How can a small helical protein cover a patch of greasy side chains while accommodating the charges around it? The target here, a response regulator receiver protein from Sphingomonadaceae, offers a helix in which isoleucines and methionines lie beside acidic residues, with a loop carrying lysine, proline and phenylalanine nearby.

Target sequence: MLGEHMPGVRQTPSNRSSDELVGRLLYVEDNAQIAEITCMMMEDMGLEITQAASAEEALLIAGDGELQFDMVLTDVVMPGLSGVQLARRLNRRWPDLPIVLVSGFSDELAAGYGAQYELLRKPFTRGALLGTLQRHLDGEFYQTV

The starting minibinder has 63 residues: MIRYASASELRGMSAEELYRYLYELIAGEKDPEERNARIEEFMSAFQKIRRERRERKERRRRQ

A model of the two together, with the target as the first chain:
């Protein structure tokens, strides 16, 4: 069925640079060590990452002006405001801003918000992270040229 | 029971493998002193890995 899409051109490895994604992402994670590694993963995909250690810091960074981000990735459970509370405040200001919640198995409240926000379970694979981010970033994700 | 990676094993890991290792260490090690010591050891190795990846990416830009 699809066999004719790739006839003998398997050897066209026009190895483009590693930029799989383009965009500006606000990443909210209170564990500094997890944040550093996750940022490296997303930067390797081509994203510009702005990091916040709390929902309160994320709100300060986002501010009142023009939207500086193409999407948000935030943990649900954090000291202070939760990721859900953050998401609602951001979407009140920017209704079309994509926001993805990161949740663990024990976050039953996050599971109840799955109809409103996409959930990404942690720990996640690189593929799951990439696929989630691709769905929310603007335009076509394929940059074949 | 946590399996601890050697420095050599950590340097051979992908970003995803490093992420999962750290996540399992934080979530799985019950002894706070052992957990903190292993996190410090991991972060020391990770900082070198991140630096090397940044330098490699810069060299590729010049090709």
């Amino acid at each position: 069925m699809l066999g004719e899409h790739m006839p003998g051109v398997r050897q066209t490895p026009s190895n483009r640079s590693s930029d799989e994604l383009v965009g500006r992402l606000l990443y909210v994670e209170d564990n500094a060590q997890i944040a550093e590694i996750t940022c490296m993963m997303m930067e390797d995909m081509g994203l510009e990452i702005t990091q916040a250690a709390s929902a309160e810091e994320a709100l300060l960074i986002a501010g009142d002006g023009e939207l500086q981000f193409d999407m948000v990735l935030t943990d649900v459970v954090m000291p202070g405001l939760s990721g859900v509370q953050l998401a609602r405040r951001l979407n009140r200001r920017w209704p079309d801003l994509p926001i993805v919640l990161v949740s663990g198995f024990s976050d039953e409240l996050a599971a109840g918000y799955g109809a409103q926000y996409e959930l990404l379970r942690k720990p996640f694979t690189r593929g799951a992270l990439l696929g989630t981010l691709q769905r929310h970033l603007d335009g076509e994700f394929y940059q074949t040229v | 029971m946590i399996r601890y990676a050697s420095a050599s094993e950590l340097r051979g890991m992908s970003a995803e493998e490093l992420y999962r290792y750290l996540y399992e260490l934080i979530a799985g090690e019950k002894d706070p002193e052992e957990r903190n010591a292993r996190i410090e050891e991991f972060m020391s190795a990770f900082q070198k890995i991140r630096r090397e990846r940044r330098e490699r990416k810069e060299r590729r830009r010049r090709q």

Each candidate makes one or two edits to the current lead, initially this starting design, and is compared with it. Edited positions always belong to the binder. All structures and outcomes are computed, and none has been confirmed by experiment.

## Candidate 1: F46M

F46, in binder helix 3, rests against the target's E36, I37 and M40. Can methionine take its place?

The edit is predicted to impair binding severely, leaving no reliable bound arrangement. A flexible, unbranched chain may fill this space less well than the ring.

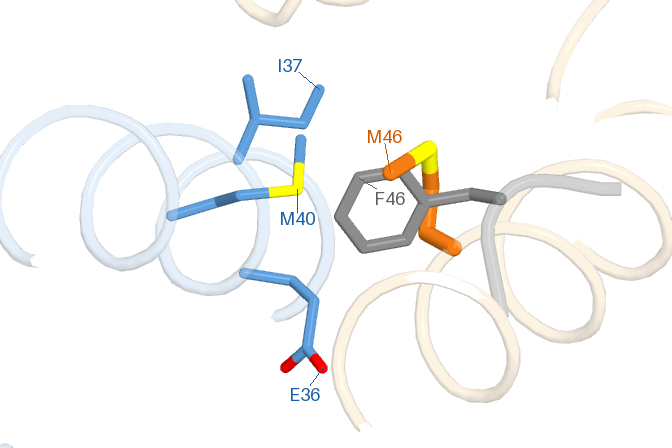
F46M beside target E36, I37 and M40, with the old side chain gray, the new one orange and target residues blue. These views use one predicted model apiece and draw its polar contacts as dashes; the discussion ignores those that don't recur across predictions.

## Candidate 2: I26F and F42Y

I26 in helix 2 touches target I34, and F42 in helix 3 touches target I37. What happens when both grow?

Predicted affinity is far lower, and the binder cannot be placed with confidence. Crowding at 26 or a buried hydroxyl at 42 could be responsible.

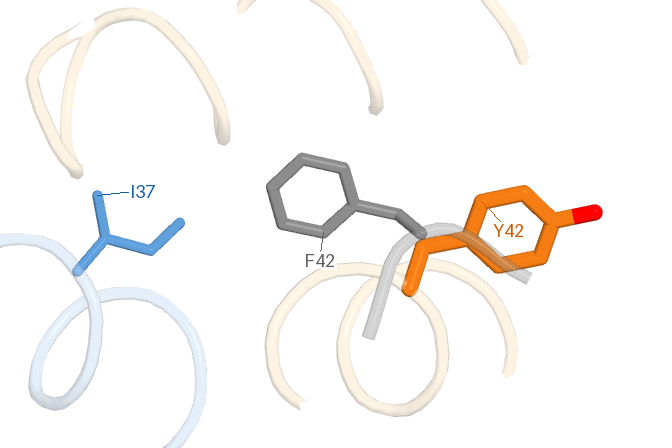
F42Y near target I37, with the variant laid onto the earlier design's pose.

## Candidate 3: I26K and I39R

I26 meets target I34, while I39 in helix 3 meets target Q33. How do two positive charges fare here?

They underperform in silico. K26 sits near the like charge of target K122, and R39 finds no steady partner. Binder L22 also loses target I37, and binder R50 its salt bridge to target E43. Lost packing, repulsion or both may contribute.

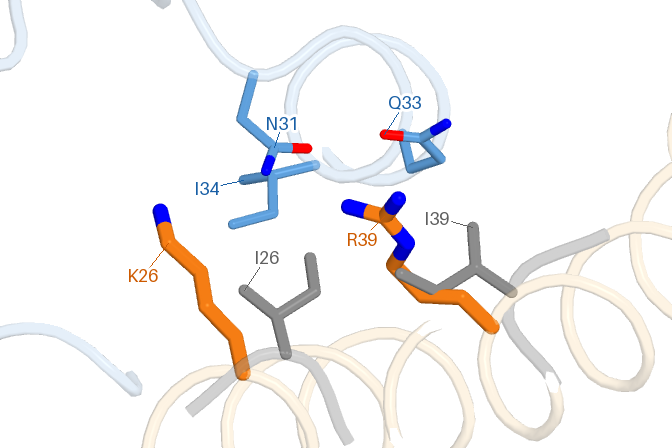
I26K and I39R with target N31, Q33 and I34.

## Candidate 4: Y23F

Y23 in helix 2 lies against target I34, K122 and P123. Does its hydroxyl matter?

Predicted affinity is about the same, so the current lead stays. Phenylalanine keeps all three contacts, suggesting that the hydroxyl adds little.

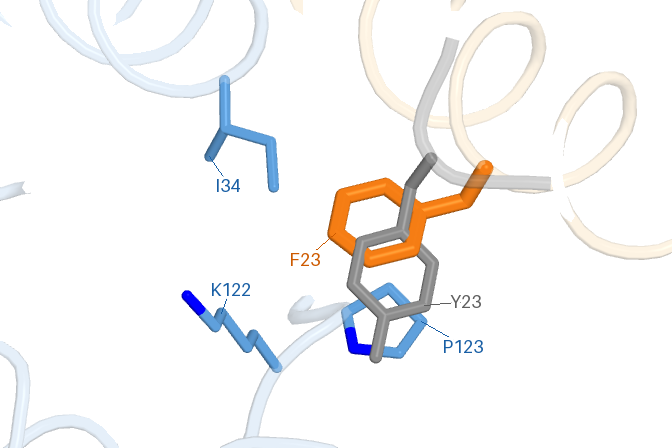
Y23F with target I34, K122 and P123.

## Candidate 5: Y23V

What if the whole Y23 ring, which spans target I34, K122 and P123, gives way to valine?

This candidate performs on a par with the current lead in silico and is not kept. V23 reaches only target P123, so the ring's other contacts appear dispensable.

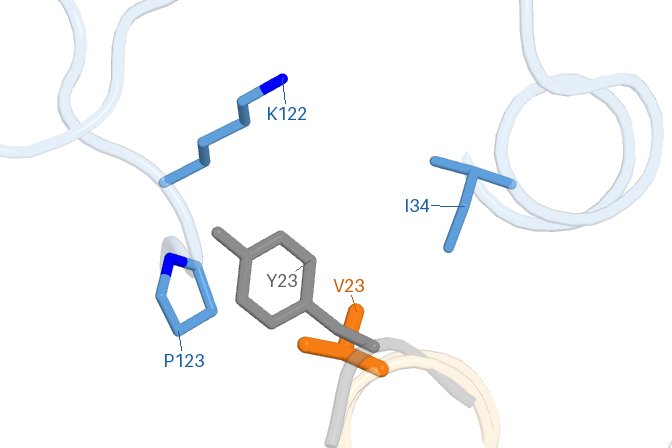
Y23V with target I34, K122 and P123.

## Candidate 6: L18W and Y19V

In helix 2, L18 grazes target I37 and M40, while Y19 nestles against target I37, M41, P123 and F124. Can bulk shift from 19 to 18?

The pair underperforms badly in silico, with no dependable complex. Valine probably cannot span the target's helix and loop as tyrosine does, though tryptophan may also crowd the interface.

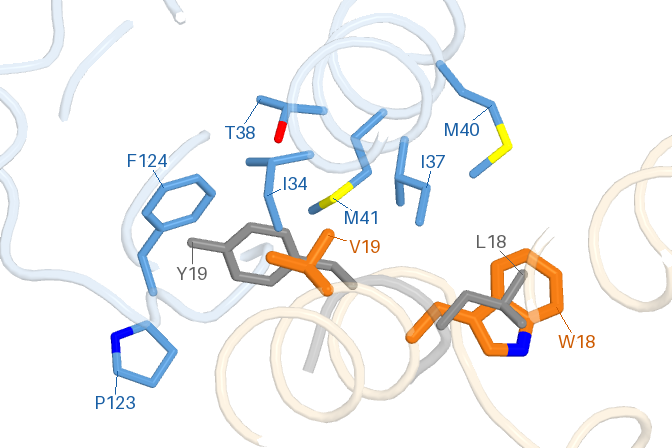
L18W and Y19V with target residues including I37, M40, M41 and F124.

## Candidate 7: L22V and F46M

L22 in helix 2 touches target Q33, I34 and I37, and F46 covers target E36, I37 and M40. How does methionine at 46 fare alongside a shorter residue at 22?

Predicted affinity is lower than the current lead's. M46 keeps the ring's partners, V22 retains only target Q33, and binder Y19 and R50 gain packing on target I34 and E36, respectively. The contacts do not explain why the loss is milder than with F46M alone.

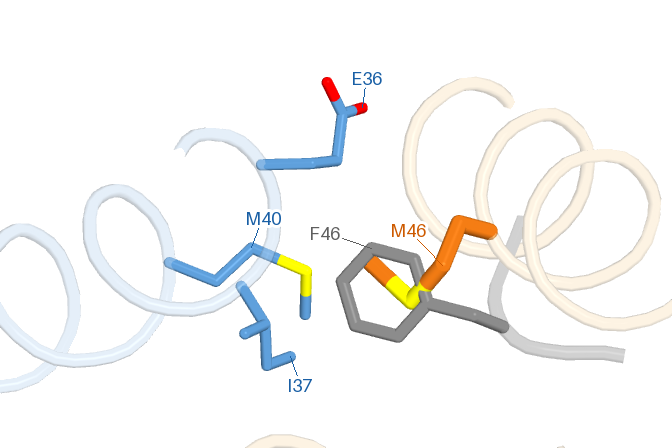
F46M with target E36, I37 and M40.

## Candidate 8: E16H and Y19S

E16 in helix 2 lies along target T125 and R126, hydrogen bonding to the latter's backbone. Y19 spans the target's helix and loop. Can histidine and serine do these jobs?

Together they are predicted to impair binding greatly, and the binder's placement becomes uncertain. Serine may leave a cavity, and histidine may forfeit the hydrogen bond.

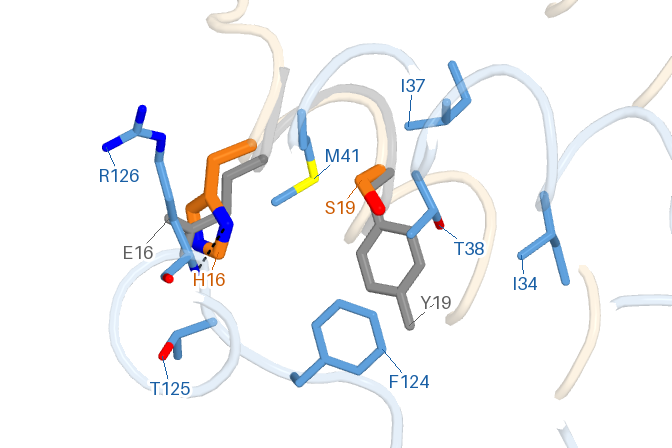
E16H and Y19S with target residues including M41, F124, T125 and R126.

## Candidate 9: E16D and F46L

E16 holds the backbone of target R126, and F46 covers target E36, I37 and M40. What if both shrink, one staying acidic and the other hydrophobic?

Predicted binding is essentially unchanged, and neither edit is carried forward. D16 keeps the hydrogen bond, L46 keeps all three partners, and binder R50 gains packing on target E36. Position 46 apparently need not be aromatic.

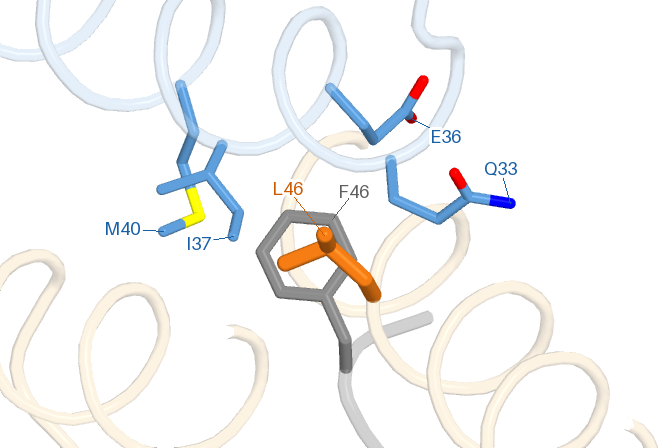
F46L with target Q33, E36, I37 and M40.

## Candidate 10: Y23D and R50Y

Y23 touches target I34, K122 and P123. R50 in helix 3 leans on target M40 and forms salt bridges with target E36 and E43. What follows from adding an acid and removing a base?

Predicted affinity falls steeply, and no trustworthy pose emerges. Aspartate may be costly to bury, and tyrosine cannot form salt bridges, but the two effects are not separated here.

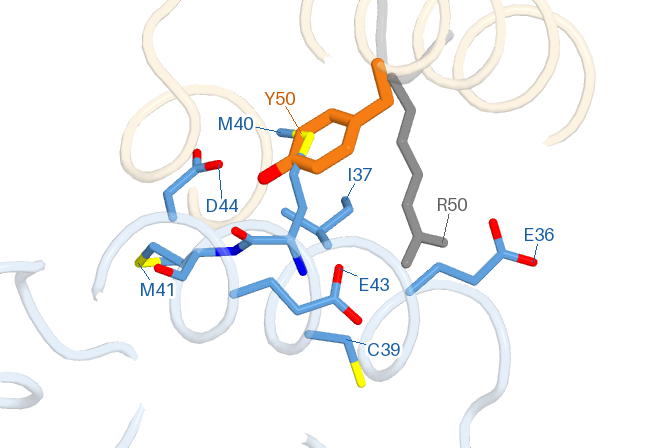
R50Y near target E36, M40 and E43, with the variant laid onto the earlier design's pose.

## Candidate 11: I26A and R53K

I26 contacts target I34, while R53 in helix 3 rests on target M40 and pairs with target D44. Will smaller relatives serve?

The candidate underperforms in silico. K53 keeps the salt bridge but leaves target M40, and A26 has no steady contact, so lost packing at either position is a plausible cause.

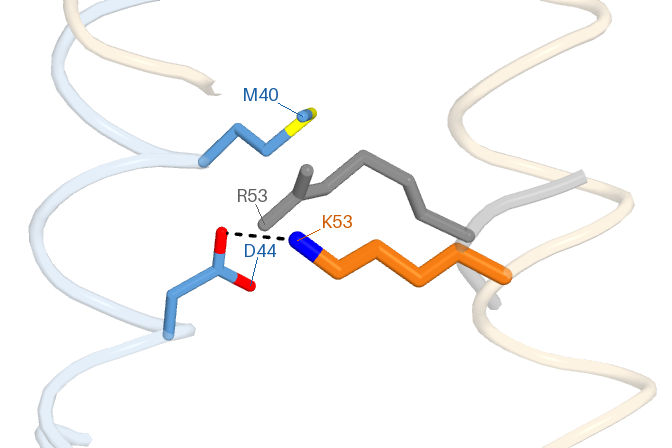
R53K with target M40 and D44.

## Candidate 12: R20F and Y23M

R20 in helix 2 has no steady target contact, whereas Y23 touches target I34, K122 and P123. What do two nonpolar replacements bring?

They are predicted to improve binding, and both enter the current lead. F20 settles on target P123, F124 and T125, while M23 keeps target I34 and P123. The new ring on the loop is a likely contributor, although neither edit is tested alone.

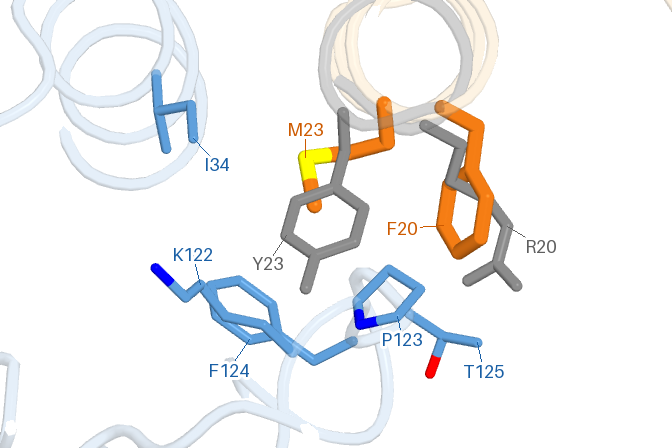
R20F and Y23M with target I34, K122, P123, F124 and T125.

## Candidate 13: Q47R

In the current lead, Q47 in helix 3 only brushes target E36. How does a longer, positive side chain compare?

Arginine outperforms glutamine in silico and is carried forward. R47 forms a salt bridge with target E36, while binder R50 and R53 lose theirs to target E36 and D44, respectively. Position 47 may simply be better placed to meet this acid.

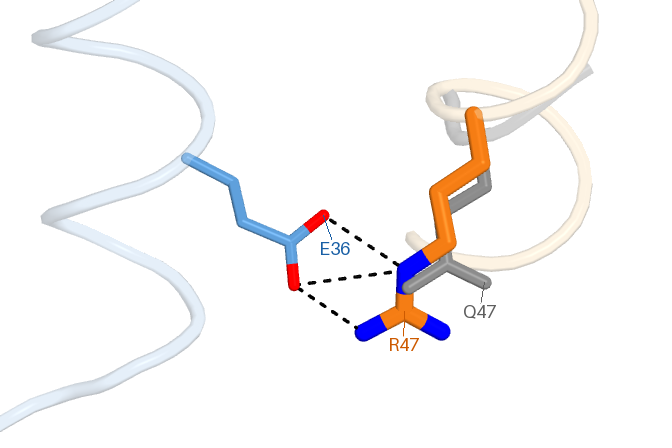
Q47R with target E36.

## Candidate 14: R50Y

R50 now rests on target M40 and pairs with target E43. With binder R47 serving target E36, can tyrosine stand in at 50?

Predicted affinity is lower, so arginine stays. Y50 still touches target M40 and hydrogen bonds to target E43, but a neutral bond seems a poorer match for that acid than a charge pair.

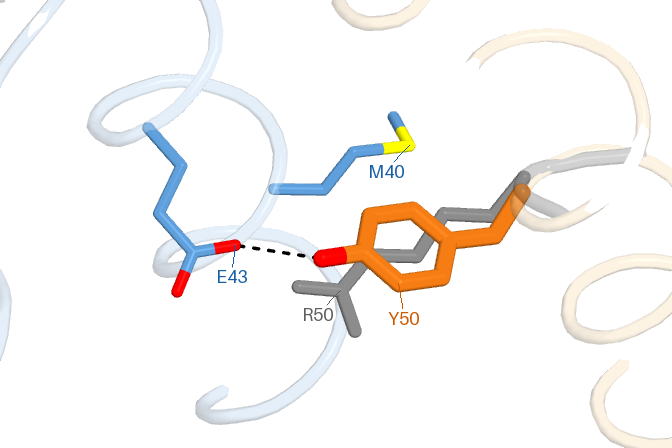
R50Y with target M40 and E43, with the old binder laid onto the new pose.

## Candidate 15: E16Y

E16 contacts target T125 and R126 and bonds to the backbone of R126. What does an aromatic ring do here?

It is predicted to impair binding sharply. Y16 lies against target M41 and R126, and binder A15 gains target M40, but the hydrogen bond disappears. Since aspartate kept that bond and was tolerated, an acid meeting the backbone appears worth more than added packing.

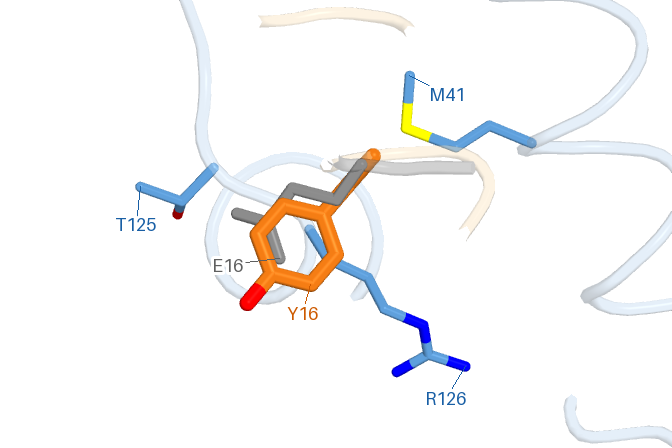
E16Y with target M41, T125 and R126.

## Candidate 16: Y19V

Y19 touches target I37, M41, P123 and F124, and in the current lead it also hydrogen bonds to the backbone of F124. How does valine fare with binder L18 left alone?

It underperforms by a wide margin in silico, yielding no convincing complex. This isolates position 19, where tyrosine's reach, its hydroxyl or both seem necessary.

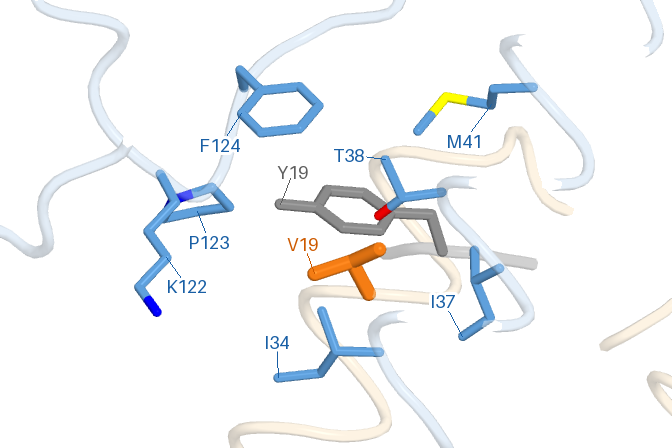
Y19V with target residues including I37, M41, P123 and F124.

## Candidate 17: Y19D and I39V

Y19 combines packing with a bond to the backbone of target F124, and I39 touches target Q33. Can aspartate and valine replace them?

Predicted affinity is much lower, and the binding arrangement is unresolved. A short, charged side chain probably suits the nonpolar surroundings of position 19 poorly, while the share due to I39V is unknown.

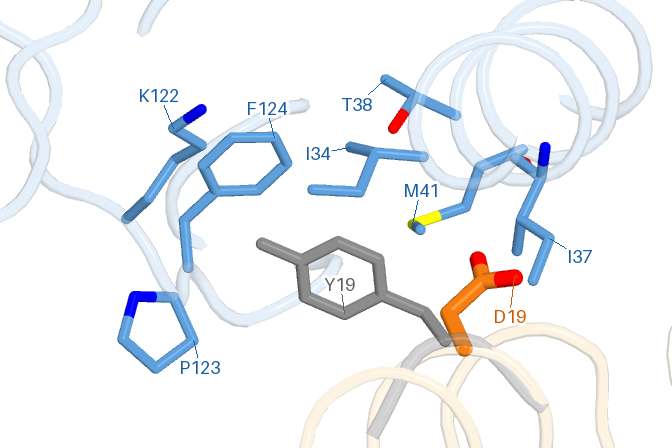
Y19D near target I37, M41, P123 and F124, with the variant laid onto the earlier design's pose.

## Candidate 18: L18F and I26R

L18 just reaches target I37, and I26 sits on target I34. What comes of a ring at one and a positive charge at the other?

The pair is predicted to improve binding and becomes part of the current lead. F18 covers target I37 and M40, while R26 only skims target N31 and I34. Binder A15 gains target M40, and binder M43 gains target I37 as binder Y19 loses it. Fuller coverage of the target helix may explain the gain, but neither edit can be credited alone.

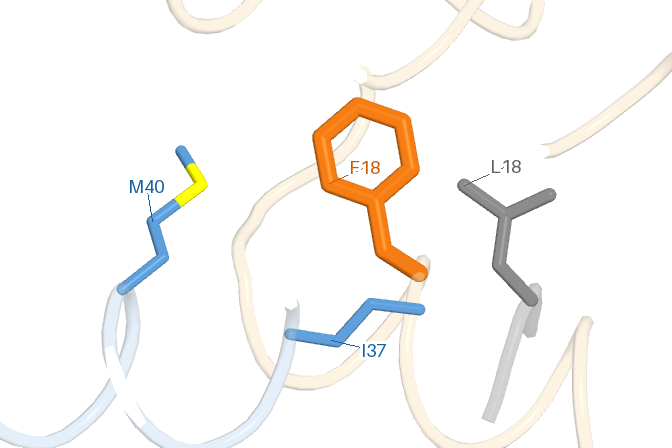
L18F with target I37 and M40.

## Candidate 19: E16M and F20E

E16 bonds to the backbone of target R126, and F20 covers target P123, F124 and T125. Can the acidic and hydrophobic roles trade places?

The swap underperforms in silico and is dropped. M16 touches target M41, T125 and R126 without the hydrogen bond, and E20 makes no lasting contact. Either loss could account for the decline.

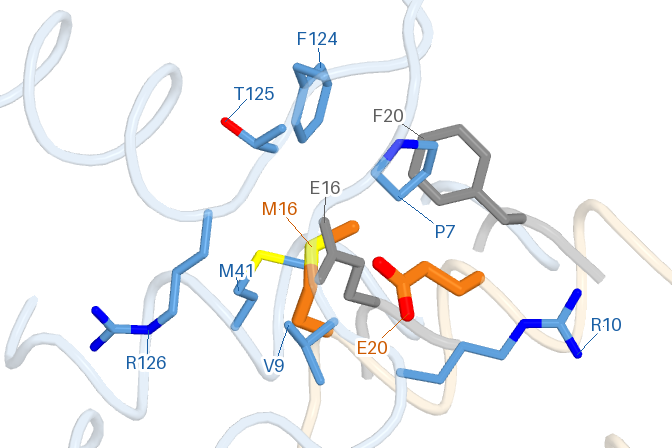
E16M and F20E with target residues including M41, F124, T125 and R126.

## The resulting design

The best design is candidate 18, which carries L18F, R20F, Y23M, I26R and Q47R. It far outperforms the starting design in silico, and its interface is predicted with confidence.

Final sequence: MIRYASASELRGMSAEEFYFYLMELRAGEKDPEERNARIEEFMSAFRKIRRERRERKERRRRQ

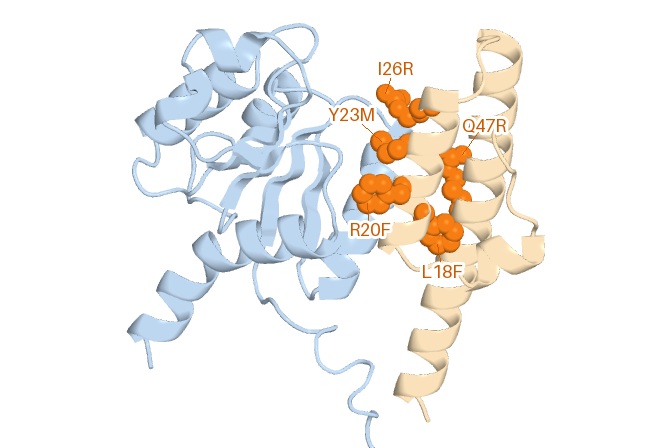
The whole final complex, with the target pale blue, the binder pale orange and side chains that differ from the start as orange spheres.

Along the target's loop, the predictions favor tyrosine at binder position 19 and an acid at 16, which hydrogen bond to the backbones of target F124 and R126, respectively. Phenylalanine at 20 adds cover over target P123 to T125. Position 23 is more permissive, accepting tyrosine, phenylalanine, valine or methionine.

Over the target's helix, they favor hydrophobic packing from binder F18, L22, F42, M43 and F46, centered on target I37 and M40, with leucine a plausible alternative at 46. Beside that patch they favor positive side chains, with binder R47, R50 and K57 pairing with target E36, E43 and D44, respectively.

The predictions argue against shrinking Y19, trading the acid at 16 for bulk, placing methionine at 46 or replacing R50 with tyrosine. Positions 26 and 39 change only alongside other edits, so their preferences remain open. Overall, they favor a binder that extends its hydrophobic cover while keeping its backbone hydrogen bonds and meeting the target's acids with positive charge.